Mutating a Minibinder Against Acylphosphatase

The target was an acylphosphatase from Oscillospiraceae.

Target sequence: MEITGKGETPVAKKMRLYLLAEGYVQGVGFRYYVSYTARGLGLTGWVRNREDGAVDMEVQGAPDAVEAFTAAVRRGSHYSEVQNLTVQKLDPIEEYGFRTLN

Starting binder sequence: SEERREEFRRQIDGALDAMELFKTDEPKVRPLRGHIEKFKEILRAARDADSPEARRAALEKLAEVKDAIVERAEDPALKEFFEEVYEDIAAQ

Folding the sequences together gives this model.
């Protein structure tokens, strides 16, 4: 019930992270694993292959969903091996959907 | 070119590897088991095709199975997965 008629989502309700996954993460469907997981958790953001062989991504949503996503990325998919995962907190943005980039 | 054909095969192998995350006894996957296996079979046929015509025919069948999966799936993440895989493969 909003008295002002103009609702703003508190900043504390959304969390945004940048993740850089390194290891055996390209050519093994890891981007599809990431996007499928993010969408299943209701997260927005993107994932892409980097030219250096890493996969980086941004993810945004409820803090518990972002934490579950980060744990899933660290575990990796069946044929991938995430040897290192760099995590960096970002400010939330207005965003729709989760995109698999090139 | 041979380079483009190798890239096409790698793209398909990546998609096949990603589909290993679908556990067939998982409730959201179970009603799609047959469709998913057909999608995989067609991907392999496209990867192994020895003519452009055979490759195009396989991709047409892939579109049909993708549409059937998207129609049947209740989980939006599954719908989007198969749509993206198809779009990536067809763009090659």

All structures and effects on binding described here were a computer model's estimates, and none was measured.

The first round changed binder Lys28 to Leu. The lysine sat in a loop and formed a hydrogen bond with target Tyr36. The predicted verdict on this variant was a greatly impaired binder. It could not be placed reliably on the target, and Lys28 stayed. A leucine side chain cannot donate a hydrogen bond, so losing the link to the tyrosine was a plausible cause.

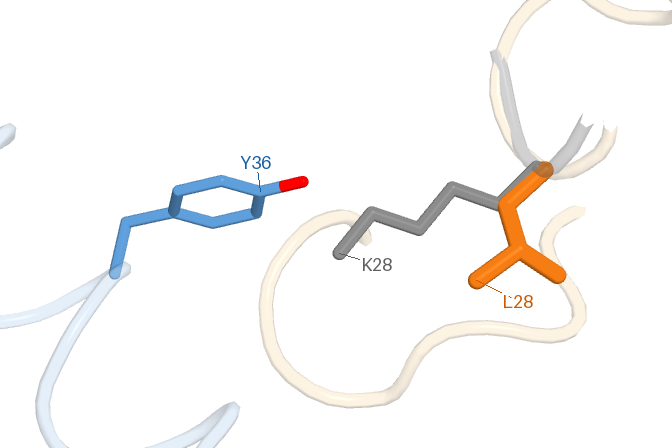
Lys28 to Leu, overlaid on the earlier design's pose, with the old side chain in gray, the new one in orange and target Tyr36 in blue. Dashes in these pictures mark polar contacts in a single prediction; the text counts only contacts that most of the models share.

The second round made two mutations in the binder's fourth helix, Ala77 to Glu and Phe81 to Leu. The alanine had rested against target Tyr36 and Arg39, and the phenylalanine against target Tyr32 and Tyr36. As a result of the pair, predicted affinity fell, and neither was kept. Glu77 found no lasting partner, while Leu81 lay against target Tyr36 and Arg39. The whole binder shifted: its Arg10, Gln11 and Asp13 met target Val28, Tyr32 and Tyr79, respectively, while its Asp17 left target Tyr79 and its Leu21 and Phe22 left target Tyr36. Either a larger, charged residue at 77 or the missing ring at 81 could have upset the fit.

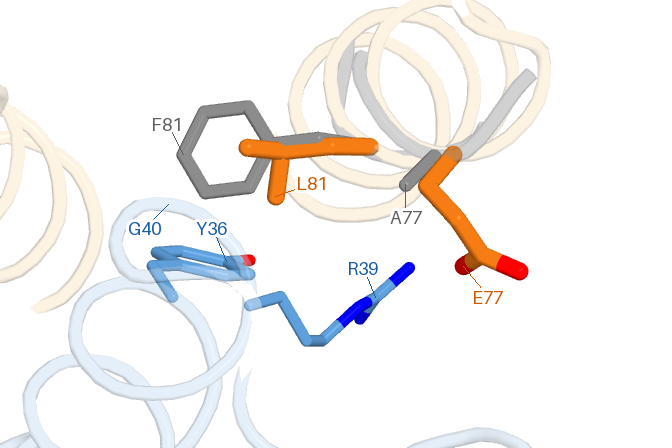
Phe81 to Leu and Ala77 to Glu near target Tyr36, Arg39 and Gly40, with the old binder overlaid on the new pose.

The third round changed Gln11 to Ile and Leu21 to Met in the binder's first helix. The glutamine had only grazed target Tyr32, whereas the leucine lay against target Tyr33 and Tyr36. Together the mutations greatly strengthened modelled binding, and this became the best design so far. Ile11 still only grazed its neighbor, Met21 kept both tyrosines, and binder Glu20 gained a contact with target His78. Flexible, sulfur-bearing methionine often fits well against aromatic rings, which may have helped, but neither mutation was tested alone.

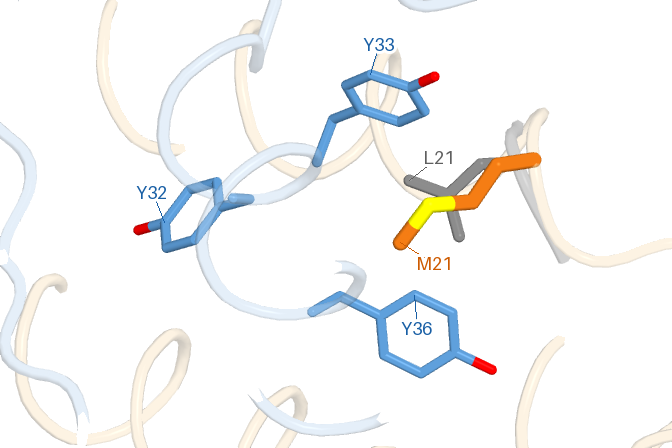
Leu21 to Met, with target Tyr32, Tyr33 and Tyr36.

The fourth round changed binder Val85 to Leu, at a point where the fourth helix pressed on target Tyr32. In short, binding was predicted to be much worse. No dependable bound arrangement emerged, and the valine was retained. Leucine is also hydrophobic but reaches farther, so it may have crowded the tyrosine ring.

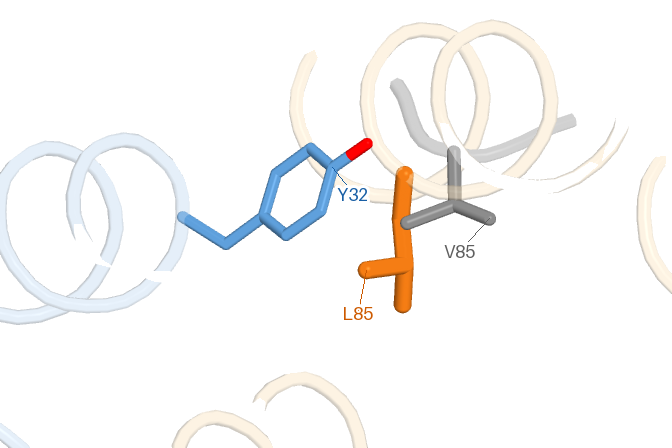
Val85 to Leu beside target Tyr32.

The fifth round changed Phe22 to Tyr, in a binder loop where the phenylalanine leaned on target Tyr36. The computed verdict was a severely impaired binder. The variant's position on the target was uncertain, and it was dropped. Tyrosine adds only a hydroxyl, which suggested that the site lacked either room or a hydrogen-bonding partner for that group.

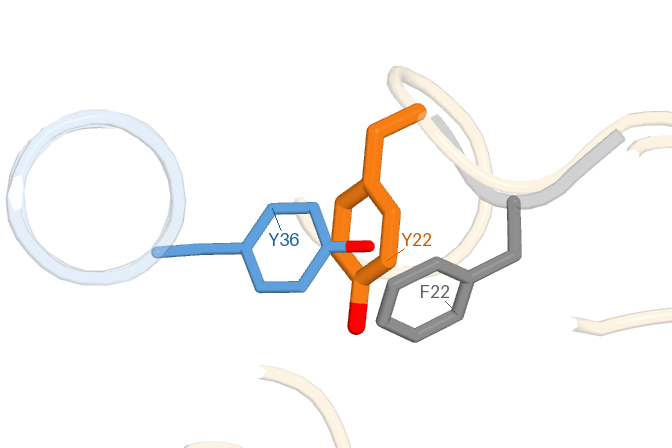
Phe22 to Tyr beside target Tyr36, overlaid on the earlier design's pose.

The sixth round changed Gly14 to Ala in the binder's first helix, where the glycine brushed target Val28, Gly29 and Tyr32. With this mutation the binder gained predicted affinity, and Ala14 joined Ile11 and Met21 in the best design so far. The alanine touched the same residues just as lightly, so contacts did not explain the gain. Alanine favors a helix more than glycine does and may have steadied this part of the binding surface.

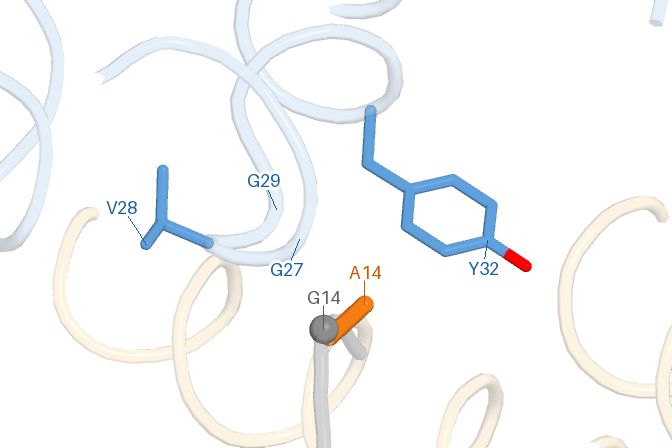
Gly14 to Ala, with target Gly27, Val28, Gly29 and Tyr32.

The seventh round combined Ala15 to Gly in the binder's first helix with Asp88 to Tyr in its fourth. The alanine had lightly touched target Tyr32, and the aspartate had made a hydrogen bond to the same residue. The pair sharply weakened predicted binding and was discarded. No trustworthy placement was found. Glycine may have loosened the helix, or a bulky ring may have been a poor substitute for the small carboxylate, but the effects could not be separated.

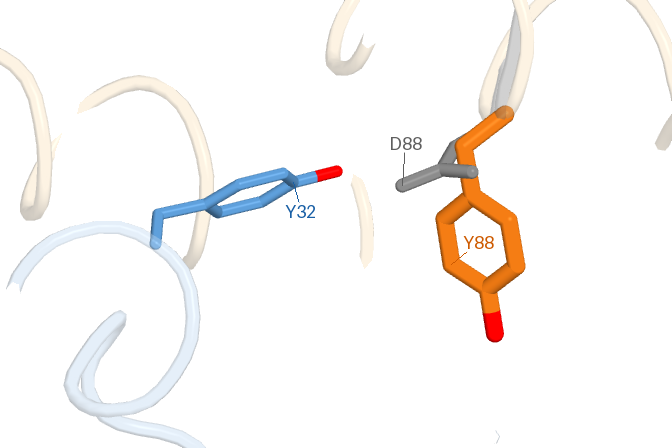
Asp88 to Tyr beside target Tyr32, overlaid on the earlier design's pose.

The eighth round changed Pro31 to Lys in the binder's second helix, where the proline had no regular contact with the target. According to the prediction, this made the binder about as good at holding the target as before. The lysine found no partner either, probably because it lay outside the interface, and it was not carried forward.

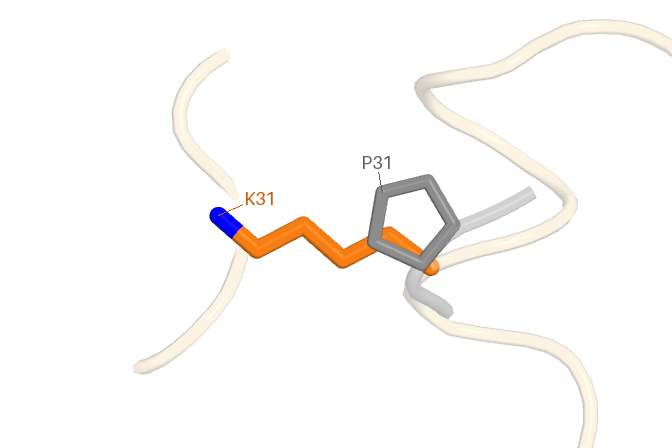
Pro31 to Lys, with no target residue close enough to draw.

The ninth round changed Glu84 to Trp in the binder's fourth helix. The glutamate had lain against target Tyr32, formed a salt bridge with target Arg39 and made a hydrogen bond to target Thr100. Put briefly, much worse binding was expected, so Glu84 remained. The tryptophan settled against target Ser35 and Arg39 but reproduced neither polar interaction and left the tyrosine. Its large surface apparently could not make up for a well-placed negative charge.

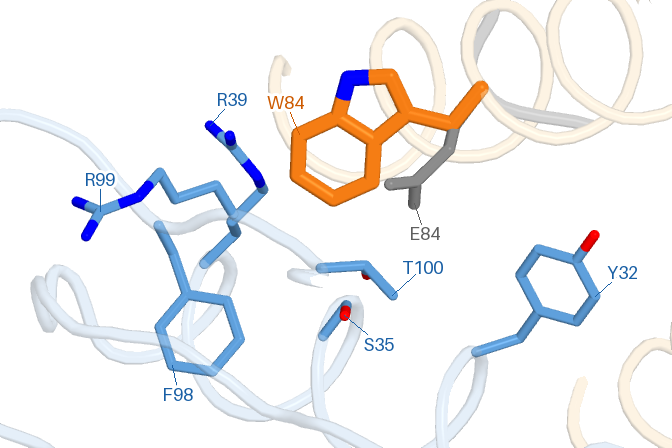
Glu84 to Trp, with target Tyr32, Ser35, Arg39, Phe98, Arg99 and Thr100.

The tenth round changed Ser51 to Thr, at a binder loop position with no persistent target contact. The predicted verdict was a roughly equivalent binder, and the serine stayed. Threonine also remained clear of the target, so its extra methyl group presumably had nothing there to act on.

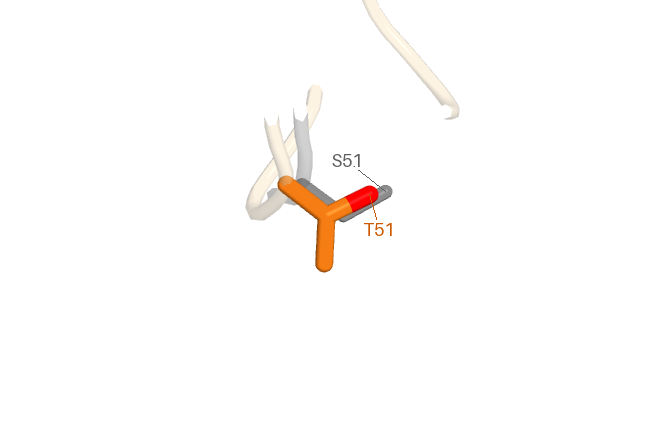
Ser51 to Thr, with no target residue near enough to show.

The eleventh round returned to the binder loop residue resting on target Tyr36, changing Phe22 to Leu. As a result, some computed affinity was lost, and the mutation was set aside. Leucine still contacted the tyrosine, but a smaller, branched side chain probably matched it less well than a flat ring. The penalty was milder than with Tyr22, suggesting that this site tolerated a smaller nonpolar group better than an added hydroxyl.

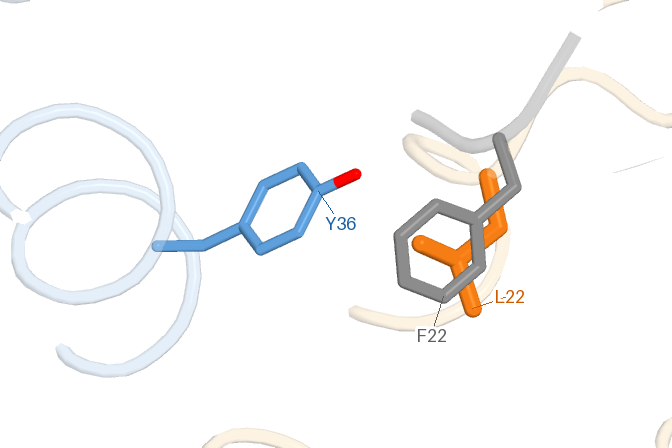
Phe22 to Leu beside target Tyr36.

The twelfth round changed Ala15 to Leu in the binder's first helix, where the alanine just reached target Tyr32. The mutation greatly weakened modelled binding and was not kept. Leu15 pressed on that tyrosine and binder Ala14 closed in on target Val28, but binder Ala18 lost its contact with target Tyr32. The larger side chain may have made its own contact at the cost of the helix's close fit.

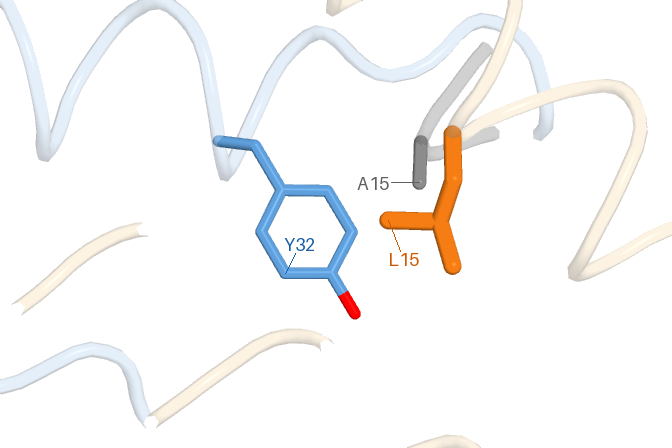
Ala15 to Leu beside target Tyr32.

The thirteenth round changed Leu78 to Val and Asp88 to Ile in the binder's fourth helix. The leucine had rested on target Tyr36, and the aspartate had supplied the hydrogen bond to target Tyr32. According to the prediction, the pair made the binder far worse at holding the target. The variant had no convincing bound position and was dropped. Both variants lacking Asp88 had now fared badly, hinting that its hydrogen bond mattered, but each carried a second mutation. Here the shorter valine might also have fallen out of reach of its tyrosine.

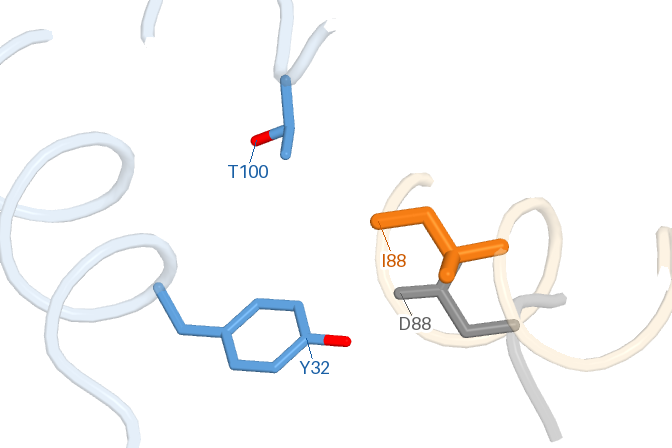
Asp88 to Ile, with target Tyr32 and Thr100.

The fourteenth round changed Glu74 to Asp in a binder loop and Glu83 to Arg in the fourth helix. Neither glutamate had consistently touched the target. The short answer was little predicted change, and the pair was not adopted. Neither new residue engaged the target, although binder Glu80 lost its salt bridge with target Arg39. That bridge therefore seemed dispensable, at least in this variant.

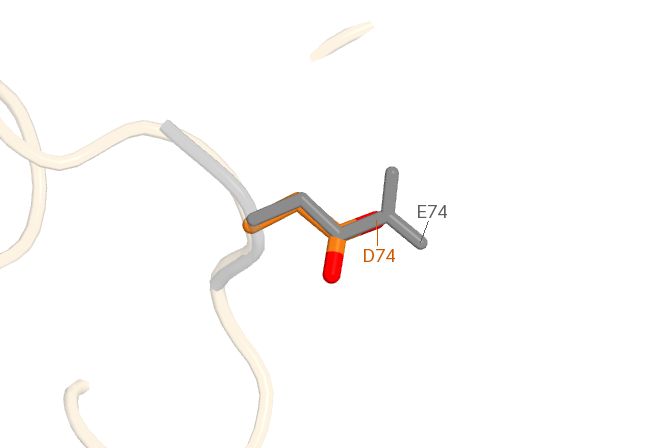
Glu74 to Asp, with no target residue within drawing distance.

The fifteenth round changed Asp17 to Glu in the binder's first helix, where the aspartate lay against target Val28 and Tyr79. The modelled verdict was an impaired binder, and Asp17 was retained. Glutamate kept both contacts, but binder Glu20 lost touch with target His78. Since the charge was unchanged, the extra length probably disturbed the neighboring packing.

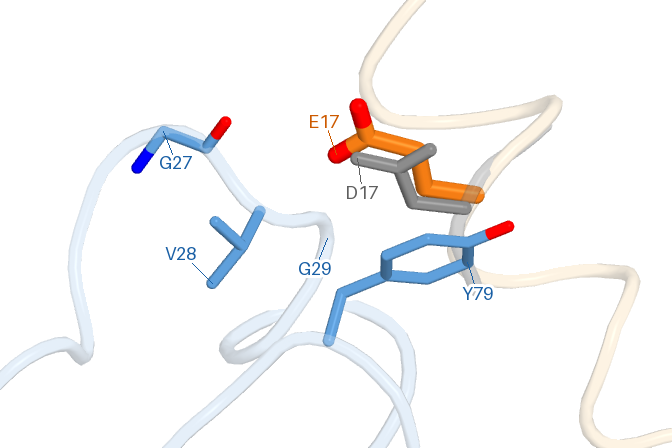
Asp17 to Glu, with target Gly27, Val28, Gly29 and Tyr79.

The sixteenth round tried Phe22 to Tyr again, now in a binder carrying Ala14, with the loop phenylalanine still against target Tyr36. As a result, much predicted affinity was lost, and Phe22 stayed. Once more the binder could not be positioned with confidence, so Ala14 apparently did not offset the cost of the hydroxyl.

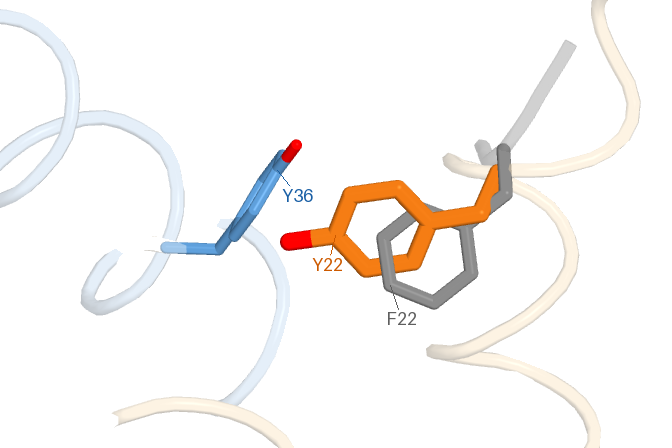
Phe22 to Tyr next to target Tyr36, superimposed on the earlier design's pose.

The seventeenth round changed Leu32 to Val in the binder's second helix and Leu78 to Met in its fourth. The first leucine had no stable target contact, while the second rested on target Tyr36. The pair left predicted binding about as it was and was not carried forward. Val32 made no lasting contact and Met78 only skimmed the tyrosine, but binder Asp75 gained a hydrogen bond to that residue. The new bond may have balanced the looser packing.

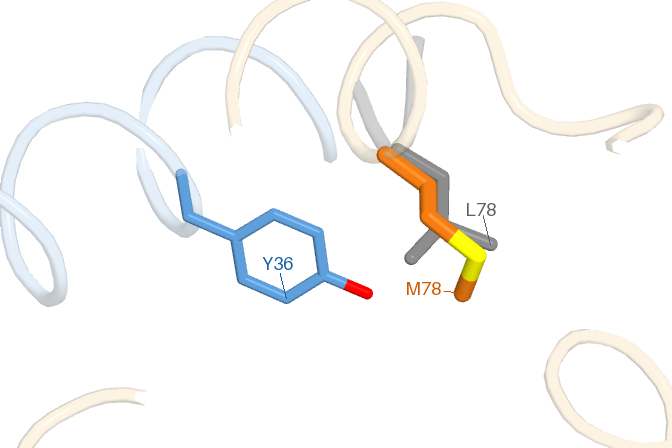
Leu78 to Met beside target Tyr36.

The best design overall was the one from the sixth round, carrying Gln11 to Ile, Gly14 to Ala and Leu21 to Met. It was predicted to bind far better than the starting design, and its interface was modelled with confidence.

Final binder sequence: SEERREEFRRIIDAALDAMEMFKTDEPKVRPLRGHIEKFKEILRAARDADSPEARRAALEKLAEVKDAIVERAEDPALKEFFEEVYEDIAAQ

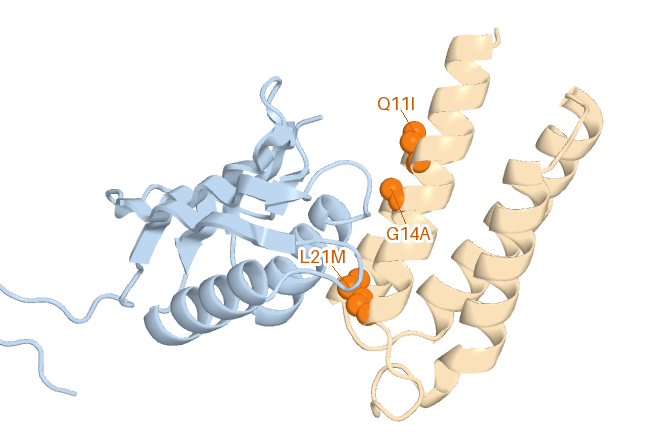
The final complex, with the target in pale blue, the binder in pale orange and the side chains that differ from the start as orange spheres.

Taken together, the predictions favored a binder that fitted closely around target Tyr32 and Tyr36, giving each both nonpolar packing and a hydrogen bond. For target Tyr36, this meant Met21, an unsubstituted aromatic ring at Phe22, a small Ala77, a long nonpolar side chain at 78 and a donor at Lys28. For target Tyr32, it meant Ala18, Phe81, a compact Val85 and a hydrogen bond from Asp88. The binder's acidic Glu84 tied this patch to target Arg39 and Thr100, while its short Asp17 and nearby Glu20 covered target Val28, His78 and Tyr79. Alanine was favored at binder positions 14 and 15, as was Ile11 together with Met21, although the preferences at 11, 21, 77, 78, 81 and 88 rested on paired mutations only. The predictions disfavored the larger side chains tried at binder positions 15, 17, 22 and 85, loss of the ring at 22, and hydrophobic replacements for Lys28 or Glu84. Mutations away from the interface made little difference.